The target is the ribosomal silencing factor RsfS from Pseudomonadota, a protein that binds the large ribosomal subunit and keeps it from joining the small one. The chain modelled here may be one domain of it.

Target sequence: MPTNNFSEDGVSSSSEPQSTVSLSELILASLEDDKAEEIISIDLKGKTSIADSMIIASGRSTRQVAAIATNLATKIKHAGYAPPKIEGMEKADWVLIDAGDAIVHIFRPEVRSFYNLEKMWDMDISPDDFTPDKVLGS

The binder is a minibinder of 69 residues, built from short helices.

Starting design: SNPIAMLLRLLLMAMRRRPGMSRREVREILDRQERFYPDPRFREVKRRLEADPTRAAVRAAIREVEAAQ

In silico complex, binder last:
Amino acid sequence: MPTNNFSEDGVSSSSEPQSTVSLSELILASLEDDKAEEIISIDLKGKTSIADSMIIASGRSTRQVAAIATNLATKIKHAGYAPPKIEGMEKADWVLIDAGDAIVHIFRPEVRSFYNLEKMWDMDISPDDFTPDKVLGS
Amino acid sequence: SNPIAMLLRLLLMAMRRRPGMSRREVREILDRQERFYPDPRFREVKRRLEADPTRAAVRAAIREVEAAQ
């Protein structure tokens, strides 16, 4: 009985355009796969130059927070993006993942509630909240 | 984790992503962070960084904040 399918797909395959999945979509899928909770995505274009988006989620334990971050970094690297930079893994109560165009925060719920970081961007600045102004250089 | 140090790490990440970020852009980030976290210690750090908005200054501020714990 033939026992093994082995992957010999090292040969050049089609040179089709790259993935149609955006970095944000990849991040959100990874967070959902790992059962992160209260996932939100904030579009930062027009609000700040920090990144194009900020994604915030929670893990139930420091172990889950760390696992979510590790798995996310692995998926980003495997998708061909630059390796992300990660801060906060030592305590894993607030992990910050710099994926270039997106910045991801994974929190323990009590730490997330205490800082309420998403409030920083929702309160007061979006393109729609910008009052039309004079031509005075702005 | 130290919230002031983490806010400053966010600033440092933005500055590393955009070399040459203007003084105004740094101030906008710091203003948002202060509104979010209105703490006298953060306000003092913000004032210093507004006067010297370099990555070296941000890194030094992180070290100072973490050492004071």
């Amino acid at each position: 009985m033939p026992t093994n399918n082995f992957s010999e797909d090292g040969v050049s395959s089609s040179s089709e355009p790259q993935s149609t999945v955006s970095l944000s979509e990849l991040i959100l899928a990874s967070l959902e796969d790992d059962k992160a909770e209260e996932i939100i995505s904030i579009d930062l274009k027009g609000k700040t130059s920090i990144a194009d988006s900020m994604i915030i989620a929670s893990g139930r334990s420091t172990r889950q927070v760390a696992a979510i971050a590790t798995n996310l970094a692995t998926k980003i690297k495997h998708a061909g993006y630059a390796p992300p930079k990660i801060e906060g893994m030592e305590k894993a109560d607030w992990v910050l993942i710099d994926a270039g165009d997106a910045i991801v925060h994974i929190f323990r719920p009590e730490v997330r509630s205490f800082y309420n970081l998403e409030k920083m961007w929702d309160m007061d600045i979006s393109p729609d909240d910008f009052t039309p102004d004079k031509v005075l250089g702005s | 984790s130290n919230p002031i140090a983490m806010l400053l790490r966010l600033l440092l990440m933005a500055m590393r992503r955009r070399p040459g970020m203007s003084r105004r852009e740094v101030r906008e980030i710091l203003d948002r962070q202060e509104r979010f976290y209105p703490d006298p210690r953060f306000r003092e750090v913000k004032r210093r960084l507004e006067a010297d908005p370099t990555r070296a200054a941000v890194r030094a501020a992180i070290r100072e904040v973490e050492a004071a714990q």

The site on the target mixes greasy and charged surface. Trp94, Leu96 and Ile103 lie on strands, with the acidic residues Glu87 and Asp98 close by. Loops supply Ser49, Ile50, Asp93 and Gly100, and a helix offers Tyr115, Leu117, Met120 and Trp121. In the starting design, the binder's first helix lies over the strands and loops, while its second helix reaches the target's helix. Structures and binding effects alike are computed with a model, not measured in a laboratory, so whether any of these designs really binds is unknown. Each variant below is compared with the working design, meaning the best one so far. Try to answer each question before reading on.

Q: Is the pair of changes Arg17Tyr and Glu25Lys bad news for the binding of the binder?

A: Yes, the prediction is bad news: weaker binding, so the working design stays as it is. Arg17, on the binder's first helix, forms a salt bridge with the target's Asp101, and its side chain hydrogen-bonds to the backbone of Ile50 and Gly100. Glu25, on the second helix, has no steady target contact. The model doesn't place either new side chain reliably. Tyr carries no positive charge to pair with Asp101, which probably matters, but two changes arrive together and the blame can't be divided.

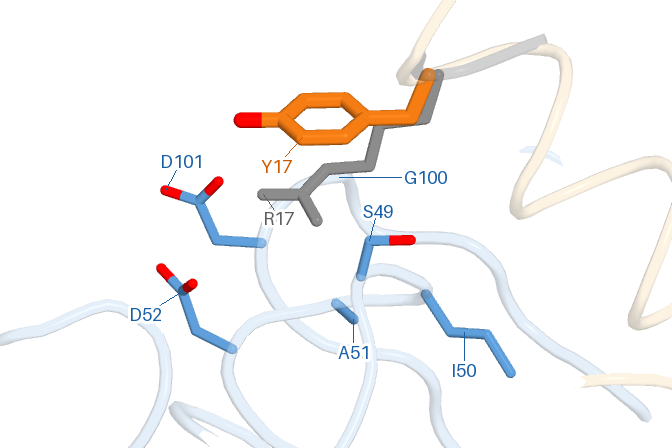
Arg17Tyr near the target's Ile50, Gly100 and Asp101, with the old side chain in gray, the new one in orange and target residues in blue; the variant is laid onto the earlier design's pose. Only one of the repeated predictions is pictured each time, with dashes for its possible hydrogen bonds; a bond that most other predictions lack is treated as absent in the text.

Q: Could you give me your verdict on Phe36Leu: a help, a hindrance, or neither for binding the target?

A: Neither, really; predicted binding is about the same, and Phe36 stays. This residue sits on the binder's second helix, against the target's Tyr115, Asn116, Leu117 and Met120. Leu36 touches Lys119 and Met120 instead. Elsewhere, the binder's Arg16 and Arg17 gain salt bridges with the target's Glu87 and Asp98. Leu is smaller than Phe but still greasy, which may be why the swap is tolerated.

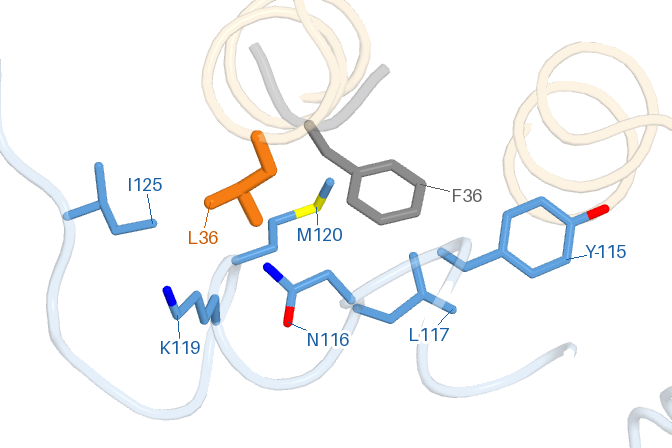
Phe36Leu beside the target's Tyr115, Leu117, Lys119 and Met120.

Q: True or false: Ser1Thr together with Arg9Lys strengthens binding to the target?

A: True, by prediction: binding improves, and both changes go into the working design. Ser1, in the loop at the binder's start, hydrogen-bonds to the target's Asp93 through both side chain and backbone. Thr1 keeps the side-chain bond and also rests against Trp94. On the first helix, Lys9 keeps the salt bridge to Glu87 that Arg9 makes. Thr's extra methyl group offers Trp94 a greasy contact, a plausible source of the gain, though the pair isn't separated.

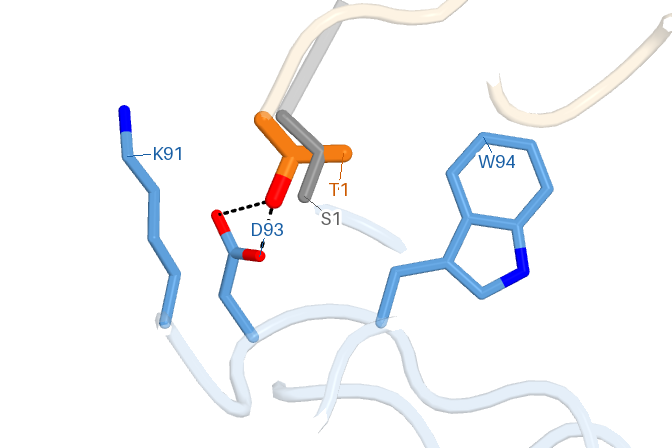
Ser1Thr beside the target's Asp93 and Trp94.

Q: Does combining Glu25Gln with Phe36Leu make the binder–target association less stable?

A: No, the predicted stability is about the same, and neither change is kept. On the second helix, Glu25 now lies against the target's Ser49, and Gln25 hydrogen-bonds to it. Phe36 touches Lys119 and Met120; Leu36 touches both and Leu117 as well. Gln is polar like Glu, and Leu greasy like Phe, so each spot probably keeps the character it had.

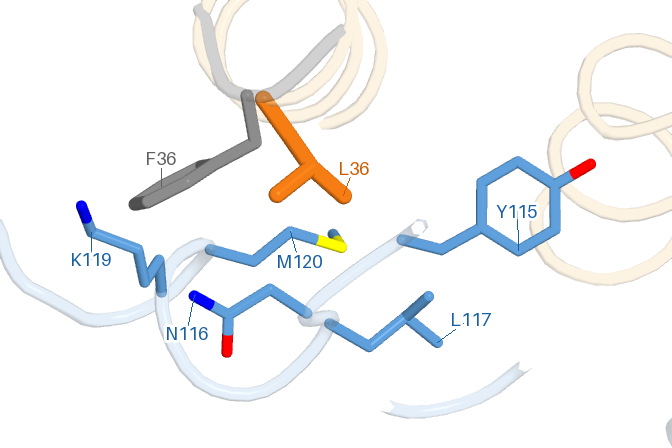
Phe36Leu beside the target's Leu117, Lys119 and Met120, with the old binder laid onto the new pose.

Q: What happens to binding of the target when the binder carries Lys9Arg and Tyr37Leu?

A: Binding probably stays level, so the working design is unchanged. Arg9 makes the same salt bridge to the target's Glu87 as Lys9, and lies against it in the same way. Position 37, in the loop after the second helix, has no steady target contact with either side chain. Both Lys and Arg are positively charged, which is likely what Glu87 requires.

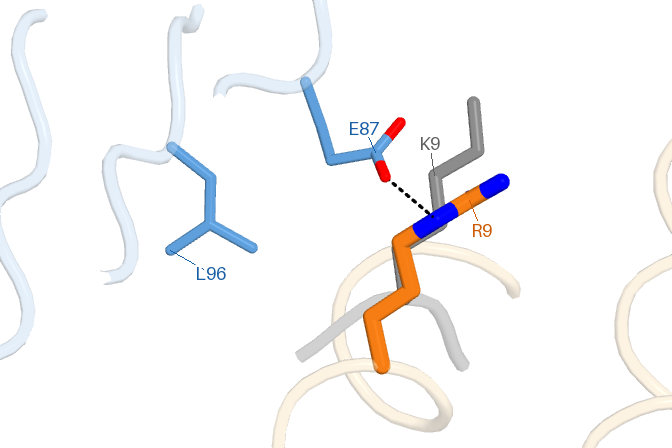
Lys9Arg beside the target's Glu87 and Leu96.

Q: Is Arg17Tyr, this time on its own, bad news for the binding of the binder?

A: Yes, it's predicted to be bad news, and Arg17 stays. In the working design, Arg17 pairs with the target's Asp101, hydrogen-bonds through its side chain to the backbone of Gly100, and lies against Ala51. Tyr17 has no reliable placement. With nothing else altered, the predicted loss belongs to this change; the missing positive charge beside an acidic residue is the likeliest reason.

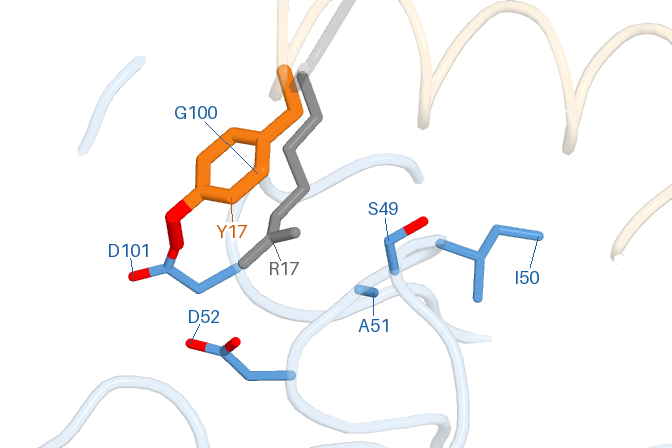
Arg17Tyr near the target's Ala51, Gly100 and Asp101.

Q: What's your verdict on Lys9Arg with Gln33Arg: a help, a hindrance, or neither for binding the target?

A: A hindrance, according to the model, and the working design holds. Lys9 pairs with the target's Glu87, and Gln33, on the second helix, rests against Met120. Neither new Arg is placed with confidence. Lys9Arg also appears in the earlier pair that leaves binding level, so suspicion leans towards Gln33Arg, which brings a charge to greasy Met120. No variant tests that change alone.

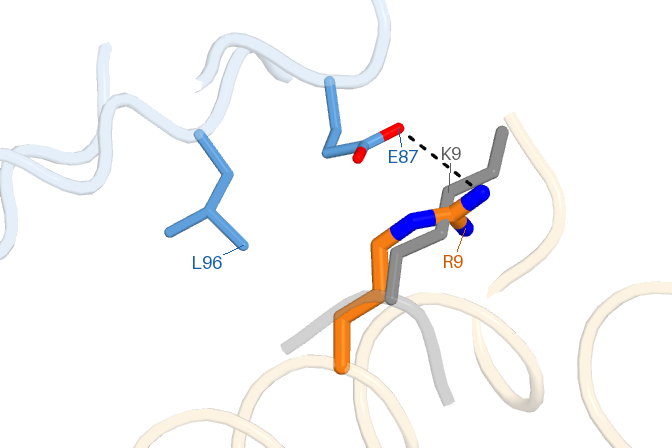
Lys9Arg beside the target's Glu87 and Leu96.

Q: True or false: Leu7Asn plus Arg17Phe strengthens binding to the target?

A: False; predicted binding gets much weaker, and neither change is carried forward. Leu7, on the first helix, has no steady contact with the target, so the contacts don't show what Asn7 does. Arg17 again gives up its salt bridge to Asp101 and its hydrogen bond to the backbone of Gly100. Phe, like Tyr, has no charge to offer there, which probably accounts for part of the loss.

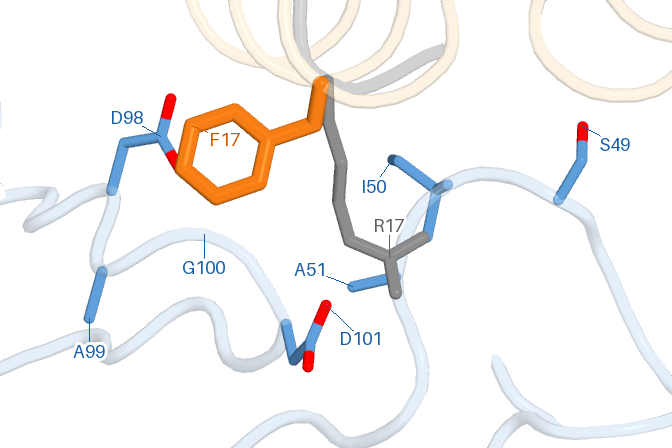
Arg17Phe near the target's Ala51, Gly100 and Asp101, with the variant laid onto the earlier design's pose.

Q: Does Leu10Met make the binder–target association less stable?

A: No, the association is predicted to become more stable, and Met10 joins the working design. Leu10, on the first helix, sits against the target's Ile50, Leu96 and Ile103. Met10 is modelled against His105 instead. That is a shorter set of contacts, so the contacts don't explain the gain. All that can be said is that the greasy character survives, in a longer and more flexible side chain.

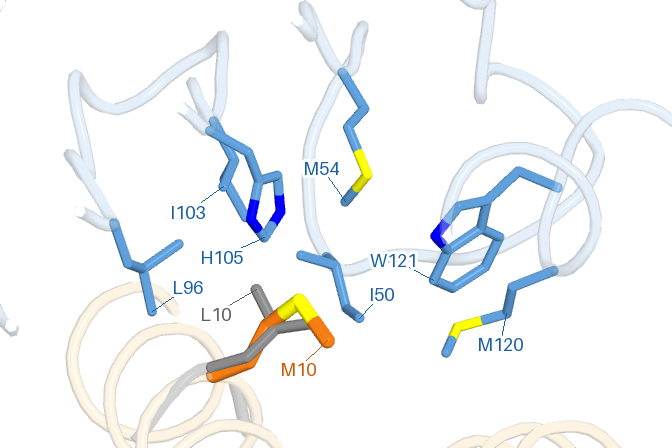
Leu10Met among the target's Ile50, Leu96, Ile103 and His105.

Q: What happens to binding of the target when this newer working design carries Phe36Leu?

A: Binding probably stays level, and Phe36 remains in place. Phe36 touches the target's Tyr115, Leu117 and Met120; Leu36 keeps the last two. The binder's Met10 and Gln33 also come to rest against Met120. The smaller side chain gives up Tyr115, and these added contacts may make up for it.

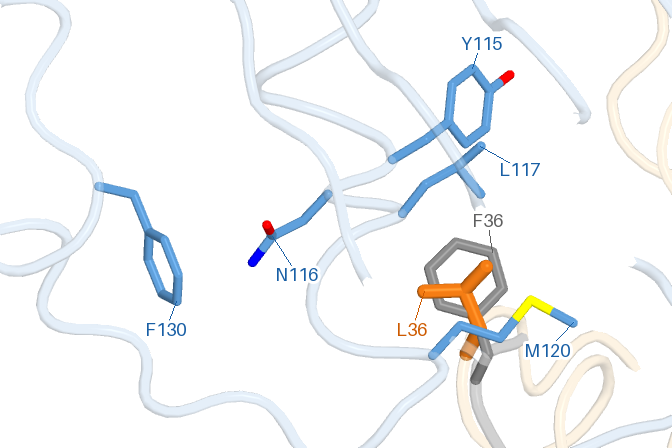
Phe36Leu beside the target's Tyr115, Leu117 and Met120.

Q: Are Met6Tyr and Phe36Met, made together, bad news for the binding of the binder?

A: Yes, very bad news in the prediction, and the working design stays put. Met6, on the first helix, lies against the target's Trp94, while Phe36 covers Tyr115, Leu117 and Met120. The model gives no trustworthy position for Tyr6 or Met36. Tyr is bulkier than Met and may fit poorly by Trp94, but this pair doesn't show which change does the harm.

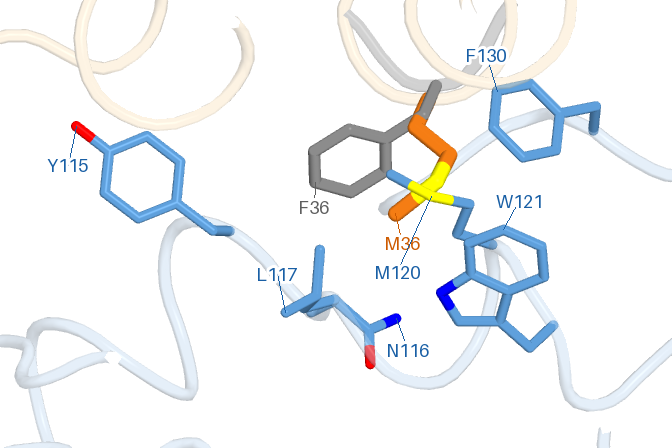
Phe36Met beside the target's Tyr115, Leu117 and Met120, with the variant laid onto the earlier design's pose.

Q: How do you judge Met6Ile with Phe36Asn: a help, a hindrance, or neither for binding the target?

A: A hindrance, and a large one by prediction; both changes are dropped. The same two places are involved, Met6 at the target's Trp94 and Phe36 at Tyr115, Leu117 and Met120, and again neither new side chain is placed reliably. Asn is polar where the target offers mostly greasy surface, a likely part of the problem. The share due to Ile6 is unclear from this pair.

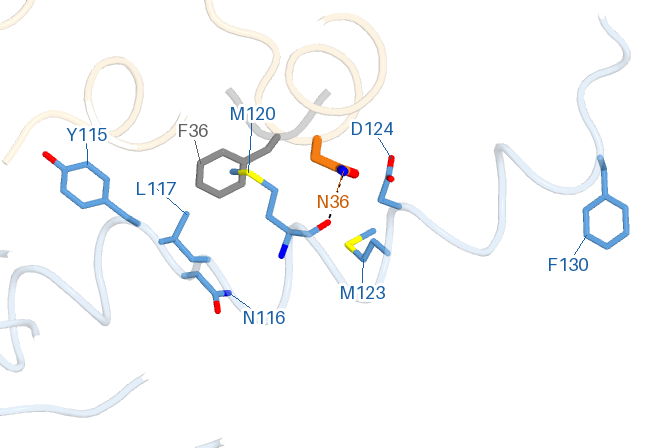
Phe36Asn beside the target's Tyr115, Leu117 and Met120.

Q: True or false: Phe36Asn alone strengthens binding to the target?

A: False; binding is predicted to get weaker, and Phe36 stays. Asn36 still touches the target's Met120, and its side chain hydrogen-bonds to the backbone of Tyr115, but the contact with Leu117 is gone. One new hydrogen bond apparently doesn't repay the lost greasy contact. The predicted loss is less severe than when Met6Ile comes along, which hints that Ile6 does harm too.

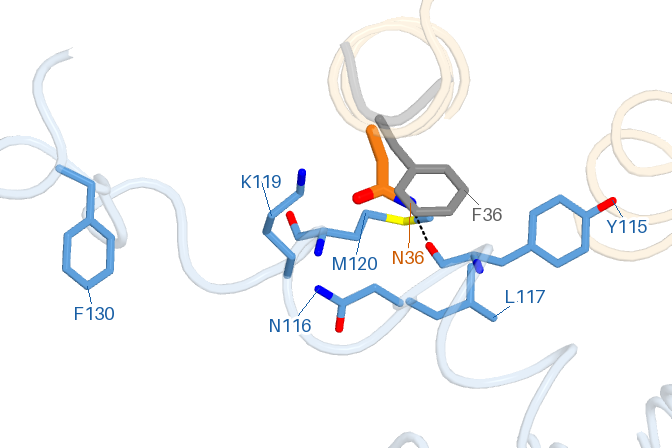
Phe36Asn beside the target's Tyr115, Leu117 and Met120.

Q: Does the pair Thr1Ile and Pro3Leu make the binder–target association less stable?

A: Yes, much less stable by prediction, so Thr1 and Pro3 remain. Thr1 hydrogen-bonds to the target's Asp93 and touches Trp94; Pro3, at the start of the first helix, rests against Tyr115. Neither replacement gets a dependable position. The side chain of Ile can't hydrogen-bond to Asp93, a probable cost, but how much Leu3 contributes isn't known.

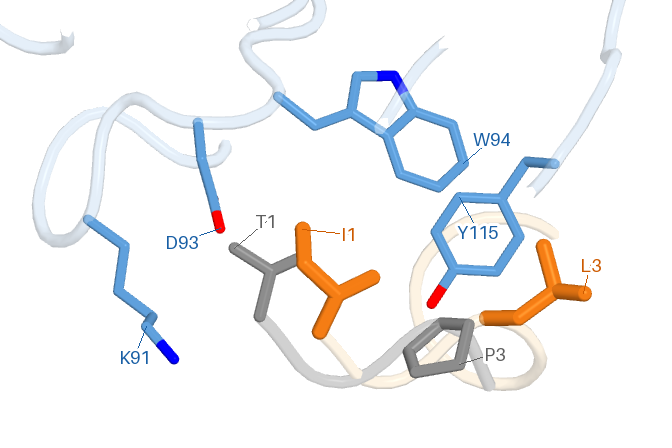
Thr1Ile and Pro3Leu near the target's Asp93, Trp94 and Tyr115.

Q: What happens to binding of the target when the binder carries Glu25Arg and Ile29Ala?

A: Binding probably stays level, and neither change is adopted. Both residues are on the second helix. Glu25 hydrogen-bonds to the target's Ser49, which Arg25 only grazes; Ile29 sits against Ile50, where the smaller Ala29 has just a light contact. Meanwhile, the binder's Met6 gains contact with Glu87 as Met13 loses it, and the side chain of Arg32 hydrogen-bonds to the backbone of Lys47. These gains may offset the losses.

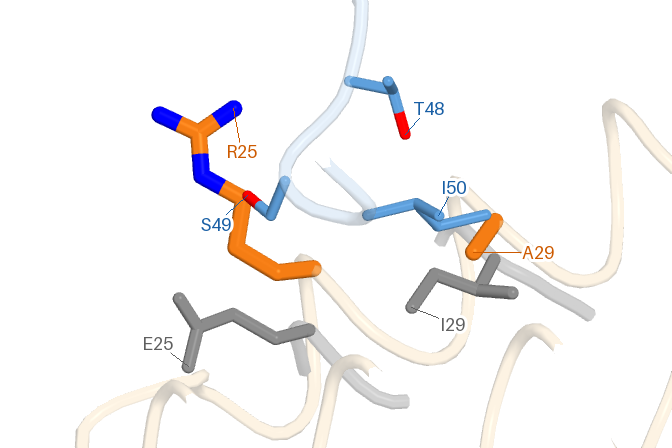
Glu25Arg and Ile29Ala near the target's Ser49 and Ile50.

Q: Is the combination of Arg32Phe and Phe36Leu bad news for the binding of the binder?

A: No, it's very good news in the prediction: binding is much stronger, and both changes enter the working design. Arg32, on the second helix, touches the target's Met120 and Trp121, and its side chain hydrogen-bonds to the backbone of Met120. Phe32 gives up that bond but reaches Leu44, Thr48, Ile50, Met120 and Trp121. Leu36 now meets Met54, Leu117, Met120 and Trp121. The whole pose shifts, and Thr1, Pro3 and Met6 gain contacts as well. A large aromatic side chain suits this greasy patch, a likely reason for the gain. Phe36Leu alone leaves binding level in earlier backgrounds, which points to Phe32, but the two may depend on each other.

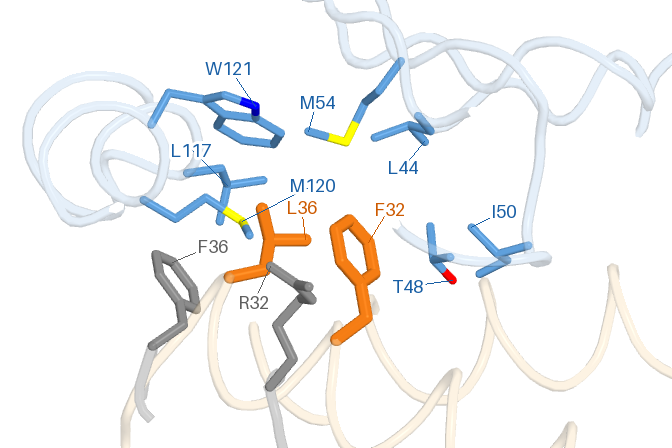
Arg32Phe and Phe36Leu among the target's Leu44, Ile50, Met54, Met120 and Trp121.

Q: Your verdict, please, on Glu28Leu: a help, a hindrance, or neither for binding the target?

A: A hindrance, and a severe one by prediction, so Glu28 stays. On the second helix, its side chain hydrogen-bonds to the target's Thr48 and Ser49, including the backbone of Ser49. Leu28 has no steady target contact. Contacts also vanish nearby: Phe32 with Leu44, Leu36 with Met54, and Tyr37 with Leu117. Leu's side chain can't form hydrogen bonds, which probably explains much of the loss.

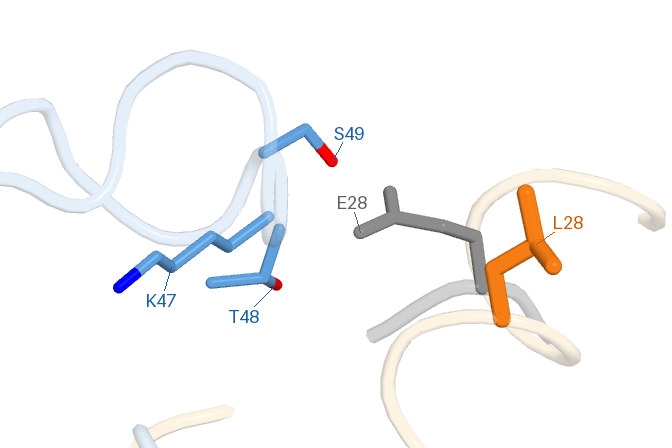
Glu28Leu near the target's Lys47, Thr48 and Ser49.

The working design at the end is therefore the starting one with Ser1Thr, Arg9Lys, Leu10Met, Arg32Phe and Phe36Leu. It is the best overall, with binding predicted to be far stronger than at the start.

Final design: TNPIAMLLKMLLMAMRRRPGMSRREVREILDFQERLYPDPRFREVKRRLEADPTRAAVRAAIREVEAAQ

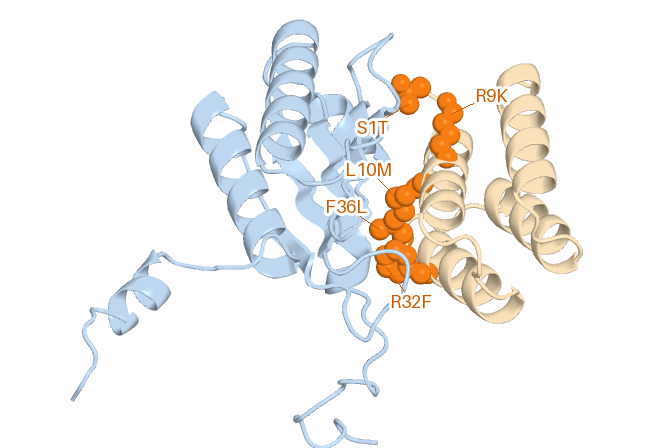
The whole final complex, with the target in pale blue, the binder in pale orange and the side chains that differ from the start as orange spheres.

What does this target want from a binder? The predictions favor a greasy center with polar and charged contacts around it. On the second helix, position 32 favors a large aromatic side chain against Ile50, Met120 and Trp121, with Leu at 36 beside it. Position 36 accepts Phe or Leu but not polar Asn; Met appears there only in a losing pair. On the first helix, Met serves well at 10, and Met6 is best left alone, since Tyr and Ile there both come with large predicted losses, though always in pairs.

Around that center, charge and hydrogen bonding count. Position 17 needs Arg near the acidic Asp98 and Asp101; Tyr fails there alone, and Phe fails in a pair. Position 9 needs a positive charge for Glu87, and Lys or Arg can supply it. Glu28 should stay to hydrogen-bond with Thr48 and Ser49. Thr suits position 1, beside Asp93 and Trp94, while Ile there, paired with Leu3, goes with a large loss. Positions 25 and 29 look more forgiving, as Glu25Arg and Ile29Ala together leave predicted binding level. The things to avoid are uncharged side chains at 17, a greasy one at 28, a polar one at 36 and, more tentatively, an added charge at 33.